The starting design is a nanobody directed at the mRNA-degrading endonuclease toxin of a MazEF toxin-antitoxin module from Streptomycetaceae.

Starting nanobody: QVQLQESGGGLVQAGGSLRLSCKASGIDVSKYVMTWYRQAPGKERELVALIFPFGFTETVDSVKGRFTISRDNVQNTVYLEMNNLKPEDTAVYYCNALNLSTKVRYWGQGTQVTVSS

Target toxin: MTEIQRGSVWRVPTVGRDRTVLVVQHNAVIKHHPGGVACLIIQEVEDARDTLLTVVIEEPVRGAVMASDGHQFRPLRFEQGKCLGYLSAEDMERVNTALRAALDL

Co-folded model of the target and the binder:
């Protein structure tokens, strides 16, 4: 199974439906603090609000990453899911910027 | 009424450790972005570490690997575990709570950390 790493995009099973999620937690935290993995939900672009906290991506899937829409998923969810790929360094930096903008820094 | 009370500061030798606590009342820490800031004499206040409601944590590069932020939702308390302390970590440390929806912020009074050689 692909390792759960920051910047990876996964389809994970949840109650009622599958979710596409971006792993945002730092790798050292994932490795050393076994619990929920902090992720942002990736929505359909058509369903997302166009705000300063929204990052539209095209790869590895087309979607809208919303810095305000975070959730934790247990590692088991990823074992039952599928890794779809990674964000580019450029797209991940846009996500980092959106997370910092949520703080109004 | 919202209150954030920092504690756990003090005088410690370089290389030592401290754990700061931020006890909250009037808010649920699990619903806020909780942040530790610090301010050294004559310097601007700077971000040290943060934790989001959904559990994402981050620390600034200068303390990465040495400082860890955590949250205890039962005790309604946020911690900053500080290891391998250096004289440049000397500052007043402040706890901050931010509501992402309303942008309302609450500040604690601060706790002094002094690191001597």
């Amino acid at each position: 199974m692909t390792e759960i790493q920051r910047g990876s995009v996964w389809r994970v099973p949840t109650v009622g439906r599958d979710r596409t999620v971006l792993v945002v937690q730092h790798n050292a935290v994932i490795k050393h603090h076994p619990g929920g993995v902090a992720c942002l939900i990736i929505q359909e672009v058509e369903d997302a609000r166009d705000t300063l906290l929204t990052v539209v991506i095209e790869e590895p899937v087309r979607g809208a990453v919303m810095a305000s829409d975070g959730h934790q998923f247990r590692p088991l969810r990823f074992e039952q899911g599928k890794c779809l790929g990674y964000l580019s360094a450029e797209d991940m930096e846009r996500v980092n910027t959106a997370l910092r903008a949520a703080l109004d820094l | 009424q919202v209150q954030l009370q920092e504690s756990g500061g003090g005088l410690v030798q370089a290389g030592g450790s401290l754990r700061l606590s931020c006890k909250a009342s009037g808010i649920d820490v699990s619903k806020y972005v909780m942040t530790w800031y610090r301010q050294a004499p004559g310097k601007e206040r700077e971000l040290v570490a943060l934790i989001f409601p959904f559990g994402f944590t981050e620390t600034v590069d200068s303390v990465k690997g040495r400082f860890t932020i955590s949250r205890d939702n039962v005790q309604n308390t946020v911690y900053l575990e500080m290891n391998n302390l250096k004289p440049e970590d000397t500052a007043v440390y402040y706890c901050n709570a931010l509501n992402l929806s309303t942008k309302v912020r609450y500040w604690g009074q601060g706790t002094q950390v002094t690191v001597s050689s």

All structures here are predicted, and every binding outcome is computed from them rather than measured. Numbering runs sequentially along each chain, not by an antibody scheme, and substitutions are always in the binder.

In the binder's CDR2, F54 nestles among target V24, A38, L40, G70 and H71 and makes a backbone hydrogen bond to target Q72. The backbone of binder G55 bonds to target Q25, while binder F56 lies against target V24, Q25, H26 and L99. Binder E58 forms a salt bridge with target R100.

The binder also surrounds the end of the target's last helix. Its V33, L50, F52 and L98 gather around target L103, and its L100 rests on target A102. From CDR3, K103 and R105 hydrogen-bond to the backbone of target A102 and L103, respectively. This design is the first baseline.

## Round 1

Problem: What happens to binding with L50F+F52L+F56I?

Solution: Predicted binding gets far weaker. In the baseline, binder L50 and F52 meet target L103, and binder F56 spans target V24 to H26 and L99. The variant has no reliable pose. All the replacements are hydrophobic, which suggests that shape matters too, though none can be blamed individually.

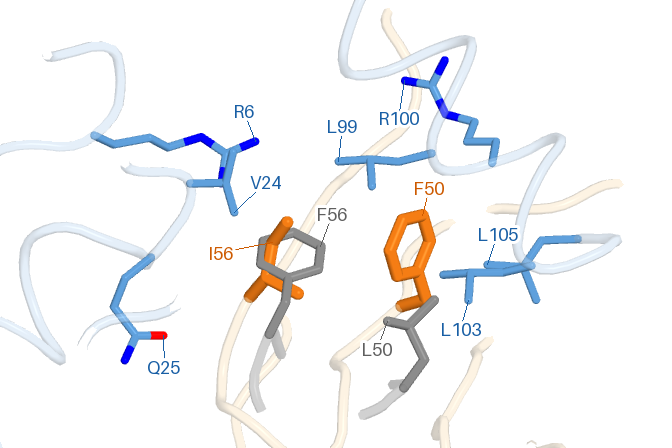
F56I and L50F near target V24, Q25, L99 and L103, with old side chains gray, new ones orange and target residues blue. Dashes in these pictures mark polar contacts in a single prediction; the text goes by what most predictions agree on, which may be fewer bonds.

## Round 2

Problem: Would dropping F54Y+F56E+R105Y from the panel mean missing a better binder?

Solution: No, predicted binding declines sharply, and the variant cannot be placed with confidence. It adds a hydroxyl at binder position 54, puts a charge where binder F56 meets target V24 and L99, and removes the arginine that bonds to target L103. Any of these could contribute.

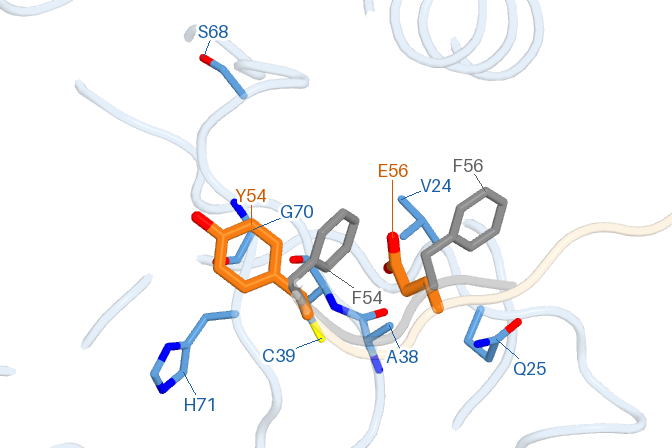
F54Y and F56E, laid onto the baseline pose, near target V24, Q25, A38 and H71.

## Round 3

Problem: Does the E58R+L98F+L100I variant bind the target more tightly than the baseline?

Solution: No, binding is predicted to be weaker. The binder's salt bridge to target R100 gives way to a possible repulsion between arginines, and the side chains facing target L103 and A102 change shape. Without a dependable pose, these remain candidate explanations.

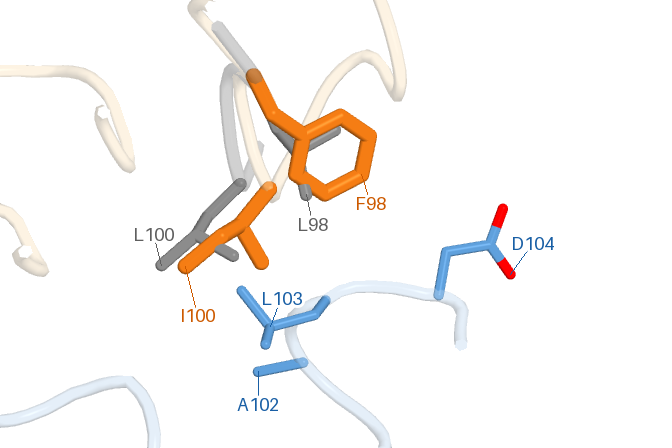
L98F and L100I beside target A102, L103 and D104.

## Round 4

Problem: If L98S goes into the binder, is the complex more or less stable?

Solution: Far less stable, by prediction. Binder L98 normally presses against target L103, and with serine no convincing arrangement emerges. Since this substitution comes alone, the loss is its own. A small polar side chain probably cannot cover the target leucine.

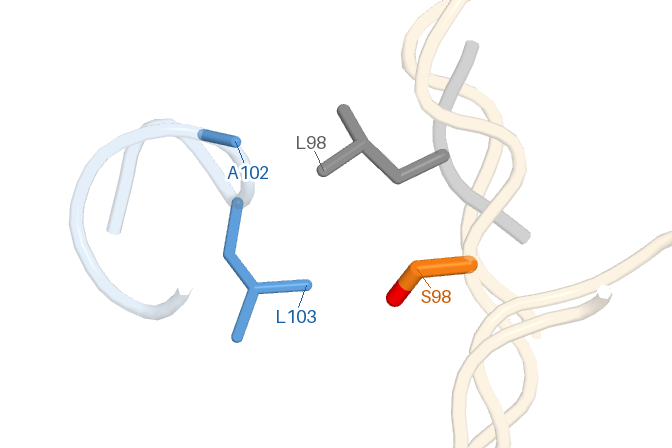
L98S beside target A102 and L103.

## Round 5

Problem: How does binding respond to F54N+K103Q+R105L?

Solution: It is predicted to weaken greatly. The binder gives up the ring lying against target V24, A38 and L40, along with the basic side chains that bond to the backbone of target A102 and L103. The pose is uncertain, and either region could account for the decline.

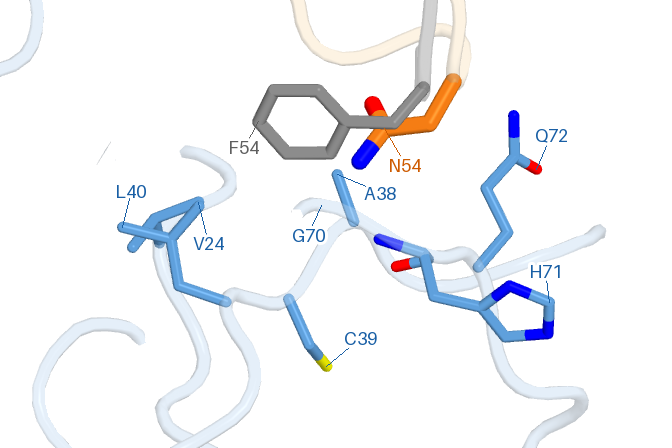
F54N, superimposed on the baseline pose, among target V24, A38, L40 and H71.

## Round 6

Problem: Is a better binder lost if G55A+F56I is left out?

Solution: No, modelled binding falls steeply, with no trustworthy pose. Binder G55 bonds through its backbone to target Q25, and an added methyl may crowd or strain that turn. Isoleucine may also fit target V24 and L99 less well than the flat ring of binder F56.

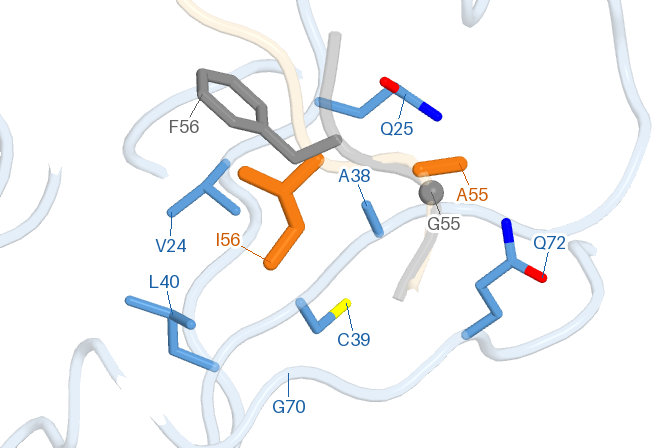
G55A and F56I near target V24, Q25, A38 and L40.

## Round 7

Problem: Does L50E+F54L+F56Y tighten the hold on the target?

Solution: No, the predicted hold is much weaker, and the binder's placement is unresolved. Glutamate brings a charge to a position facing hydrophobic target L103, which is likely costly. Both binder rings that touch target V24 change too, so the causes cannot be separated.

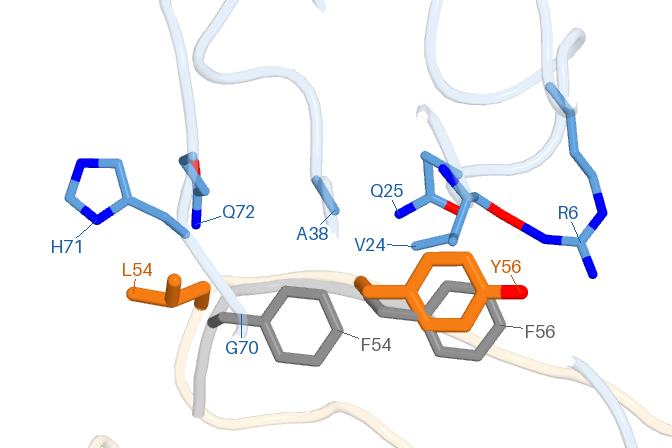
F54L and F56Y, laid onto the baseline pose, near target V24, Q25, A38 and H71.

## Round 8

Problem: Would T57I make the complex more or less stable?

Solution: More stable in the prediction, so T57I joins the baseline. Threonine and isoleucine alike only graze target Q25, H26 and V29, and the contacts of this CDR2 position do not explain the gain. A more hydrophobic neighbour may suit target V29.

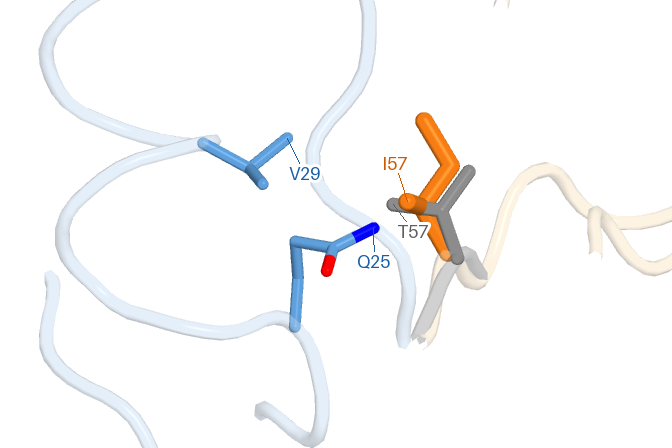
T57I beside target Q25 and V29.

## Round 9

Problem: What does V33I+K103D do to binding?

Solution: Very little; predicted binding is roughly unchanged, and the baseline stays. Binder position 33 keeps its contact with target L103. Binder K103, which in this baseline bonds to the backbone of target L105, loses that bond as aspartate but still leans on the residue. Meanwhile, binder F52 shifts from target L103 to L99 and A102, perhaps compensating.

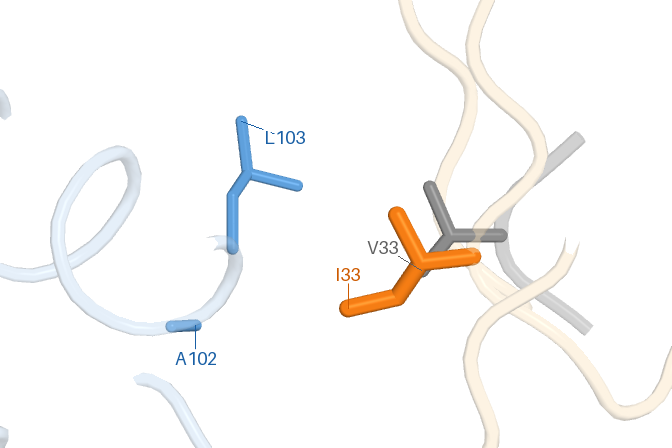
V33I beside target A102 and L103.

## Round 10

Problem: Would skipping F54S+K103W mean overlooking a better binder?

Solution: No, computed binding is far poorer, and no clear pose emerges. Serine probably leaves bare much of the patch around target V24, A38 and L40 that binder F54 covers. Tryptophan also replaces the lysine bonded to target L105, so the blame may be shared.

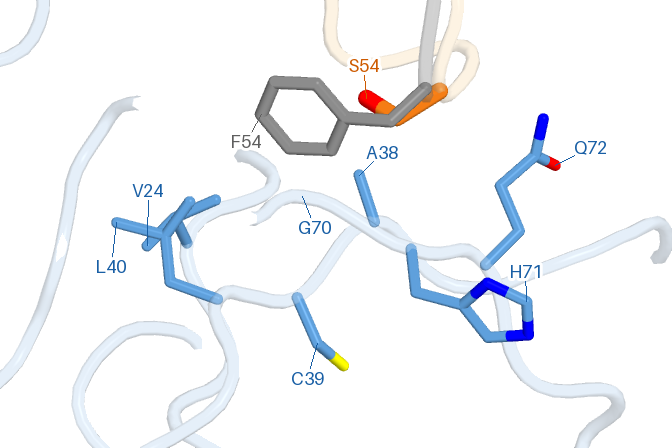
F54S, superimposed on the baseline pose, among target V24, A38, L40 and H71.

## Round 11

Problem: Does the E58D+K103R variant bind more tightly than the baseline?

Solution: Yes, it is predicted to bind more tightly, and both substitutions are carried forward with T57I. In the outgoing baseline, binder E58 touches and hydrogen-bonds to target H26. The shorter D58 keeps that bond and restores the salt bridge to target R100.

Binder R103 retains the lysine's contacts with target L105 and also bonds to the backbone of target A102 and L103. Its broad guanidinium group plausibly suits the carbonyls exposed at a helix end. Elsewhere, binder T59 gains a backbone bond to target R100, binder F52 reaches target L99, and binder F56 leaves target H26. Neither substitution can take sole credit.

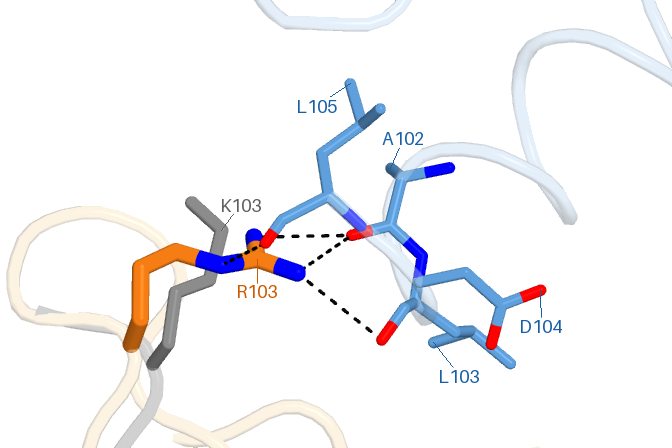
K103R beside target A102, L103, D104 and L105.

## Round 12

Problem: With T35V+D58Q+R103G, is the complex more or less stable?

Solution: It is expected to be much less stable. Binder Q58 loses the salt bridge to target R100 and merely brushes target H26, and binder T59 loses its bond to target R100. Glycine at binder position 103 gives up the arginine's bonds to the helix end, while binder V35 loses a faint contact with target L103. The missing polar contacts are the likeliest cause.

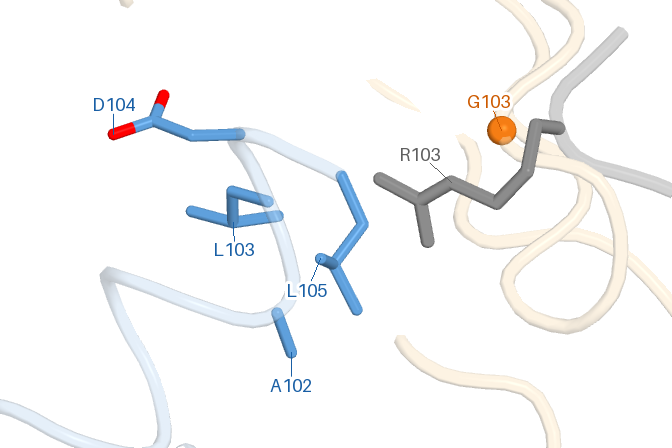
R103G beside target A102, L103, D104 and L105.

## Round 13

Problem: What happens to binding with F54Q alone?

Solution: Predicted binding gets far weaker, and the pose becomes unreliable. This isolates binder position 54, where phenylalanine lies against target V24, A38, L40, G70 and H71. A flexible, polar glutamine apparently cannot stand in for a broad ring on this largely nonpolar surface.

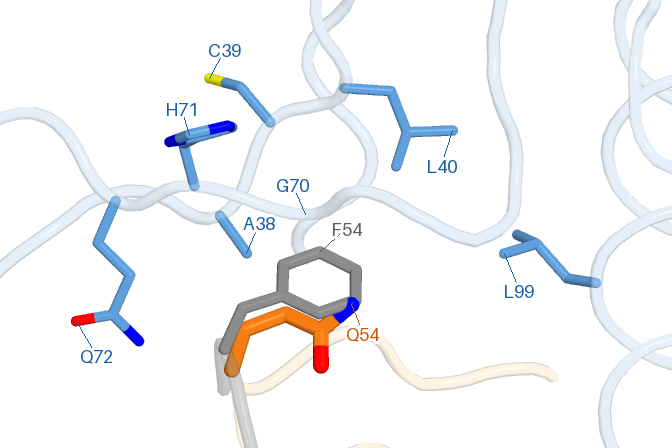
F54Q among target A38, L40, G70, H71 and Q72.

## Round 14

Problem: If T35S+F54L comes off the panel, does a better binder go with it?

Solution: No, predicted binding drops heavily, leaving no credible pose. Binder T35 only skims target L103, so the loss of the well-surrounded binder F54 is the stronger suspect. If so, hydrophobicity alone is insufficient there, and leucine lacks the necessary size or flatness.

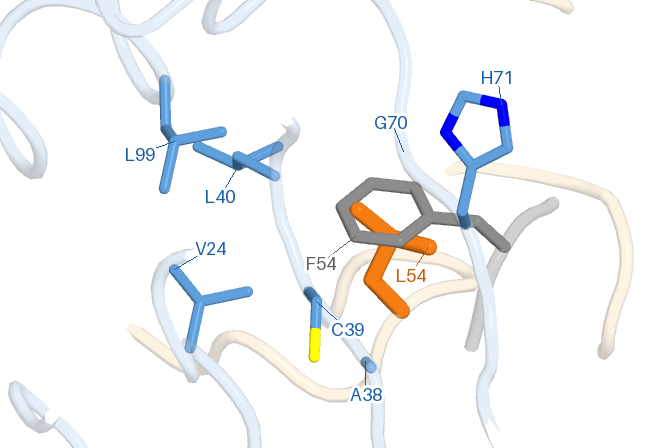
F54L among target V24, A38, L40, H71 and L99.

## Round 15

Problem: Is the R105F variant a tighter binder than the baseline?

Solution: No, modelled binding is weaker. Binder R105 donates a hydrogen bond to the backbone of target L103, which a phenyl ring cannot do, and F105 finds no lasting contact. The bond from binder T59 to target R100 also disappears.

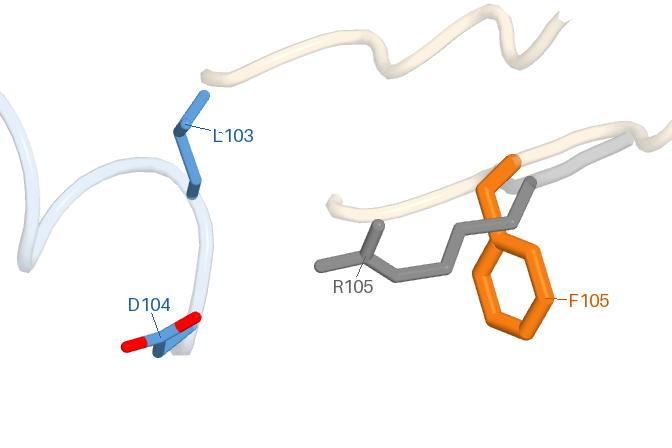
R105F beside target L103 and D104.

## Round 16

Problem: If V33A+F54W+I57L goes into the binder, is the complex more or less stable?

Solution: It is predicted to be more stable, and the variant becomes the baseline. Binder W54 keeps the phenylalanine's contacts, including the backbone bond to target Q72, and its larger ring extends to target L99. Binder L57 settles against target V29, which isoleucine only grazes.

The smaller binder A33 nearly lets go of target L103, while binder T35 closes in on it, and binder L100 leaves target A102. Fuller hydrophobic coverage by CDR2 may explain the gain, but no substitution here is tested alone.

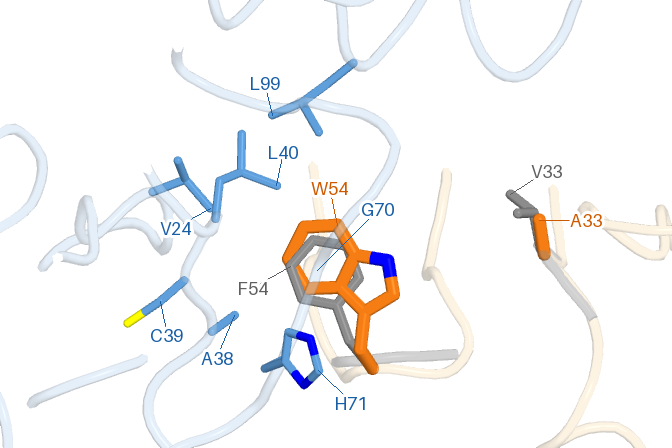
F54W and V33A, with target V24, A38, L40, H71 and L99.

## The resulting design

The best design carries V33A+F54W+T57L+E58D+K103R relative to the start. It is predicted to bind far better, with a confidently modelled interface.

Final nanobody: QVQLQESGGGLVQAGGSLRLSCKASGIDVSKYAMTWYRQAPGKERELVALIFPWGFLDTVDSVKGRFTISRDNVQNTVYLEMNNLKPEDTAVYYCNALNLSTRVRYWGQGTQVTVSS

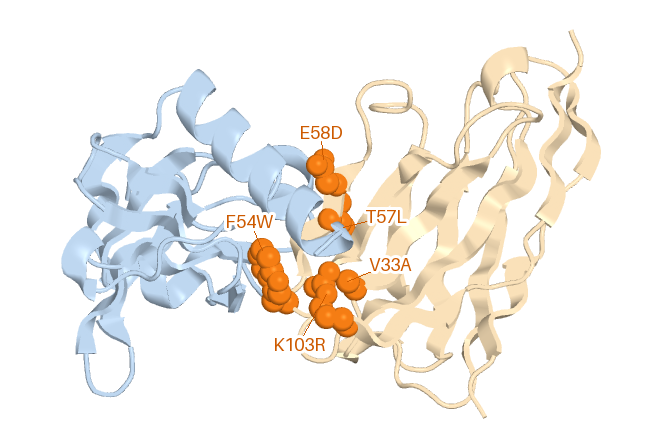
The whole final complex, with the target pale blue, the binder pale orange and side chains that differ from the start as orange spheres.

## What this target wants

The predictions favor a large aromatic side chain at binder position 54, facing target V24, A38, L40, G70 and H71. Phenylalanine serves, and tryptophan appears in the best design. Beside it, they favor a hydrophobic residue at binder position 57, near target V29, and keeping binder G55 and F56, although those two change only in combinations. Target L103 calls for hydrophobic cover, most clearly from binder L98, joined in the final model by binder T35, L47 and F52.

For polar contacts, the predictions favor aspartate at binder position 58, reaching target H26 and R100, together with arginines at binder positions 103 and 105 that bond to the backbone at the end of the target's last helix.

They argue against smaller or polar replacements at binder position 54, serine at 98, phenylalanine at 105, and removing the charged side chains at 58 and 103 together. Acidic residues at the hydrophobic binder positions 50 and 56 also look unfavorable, though that evidence comes only from combined substitutions.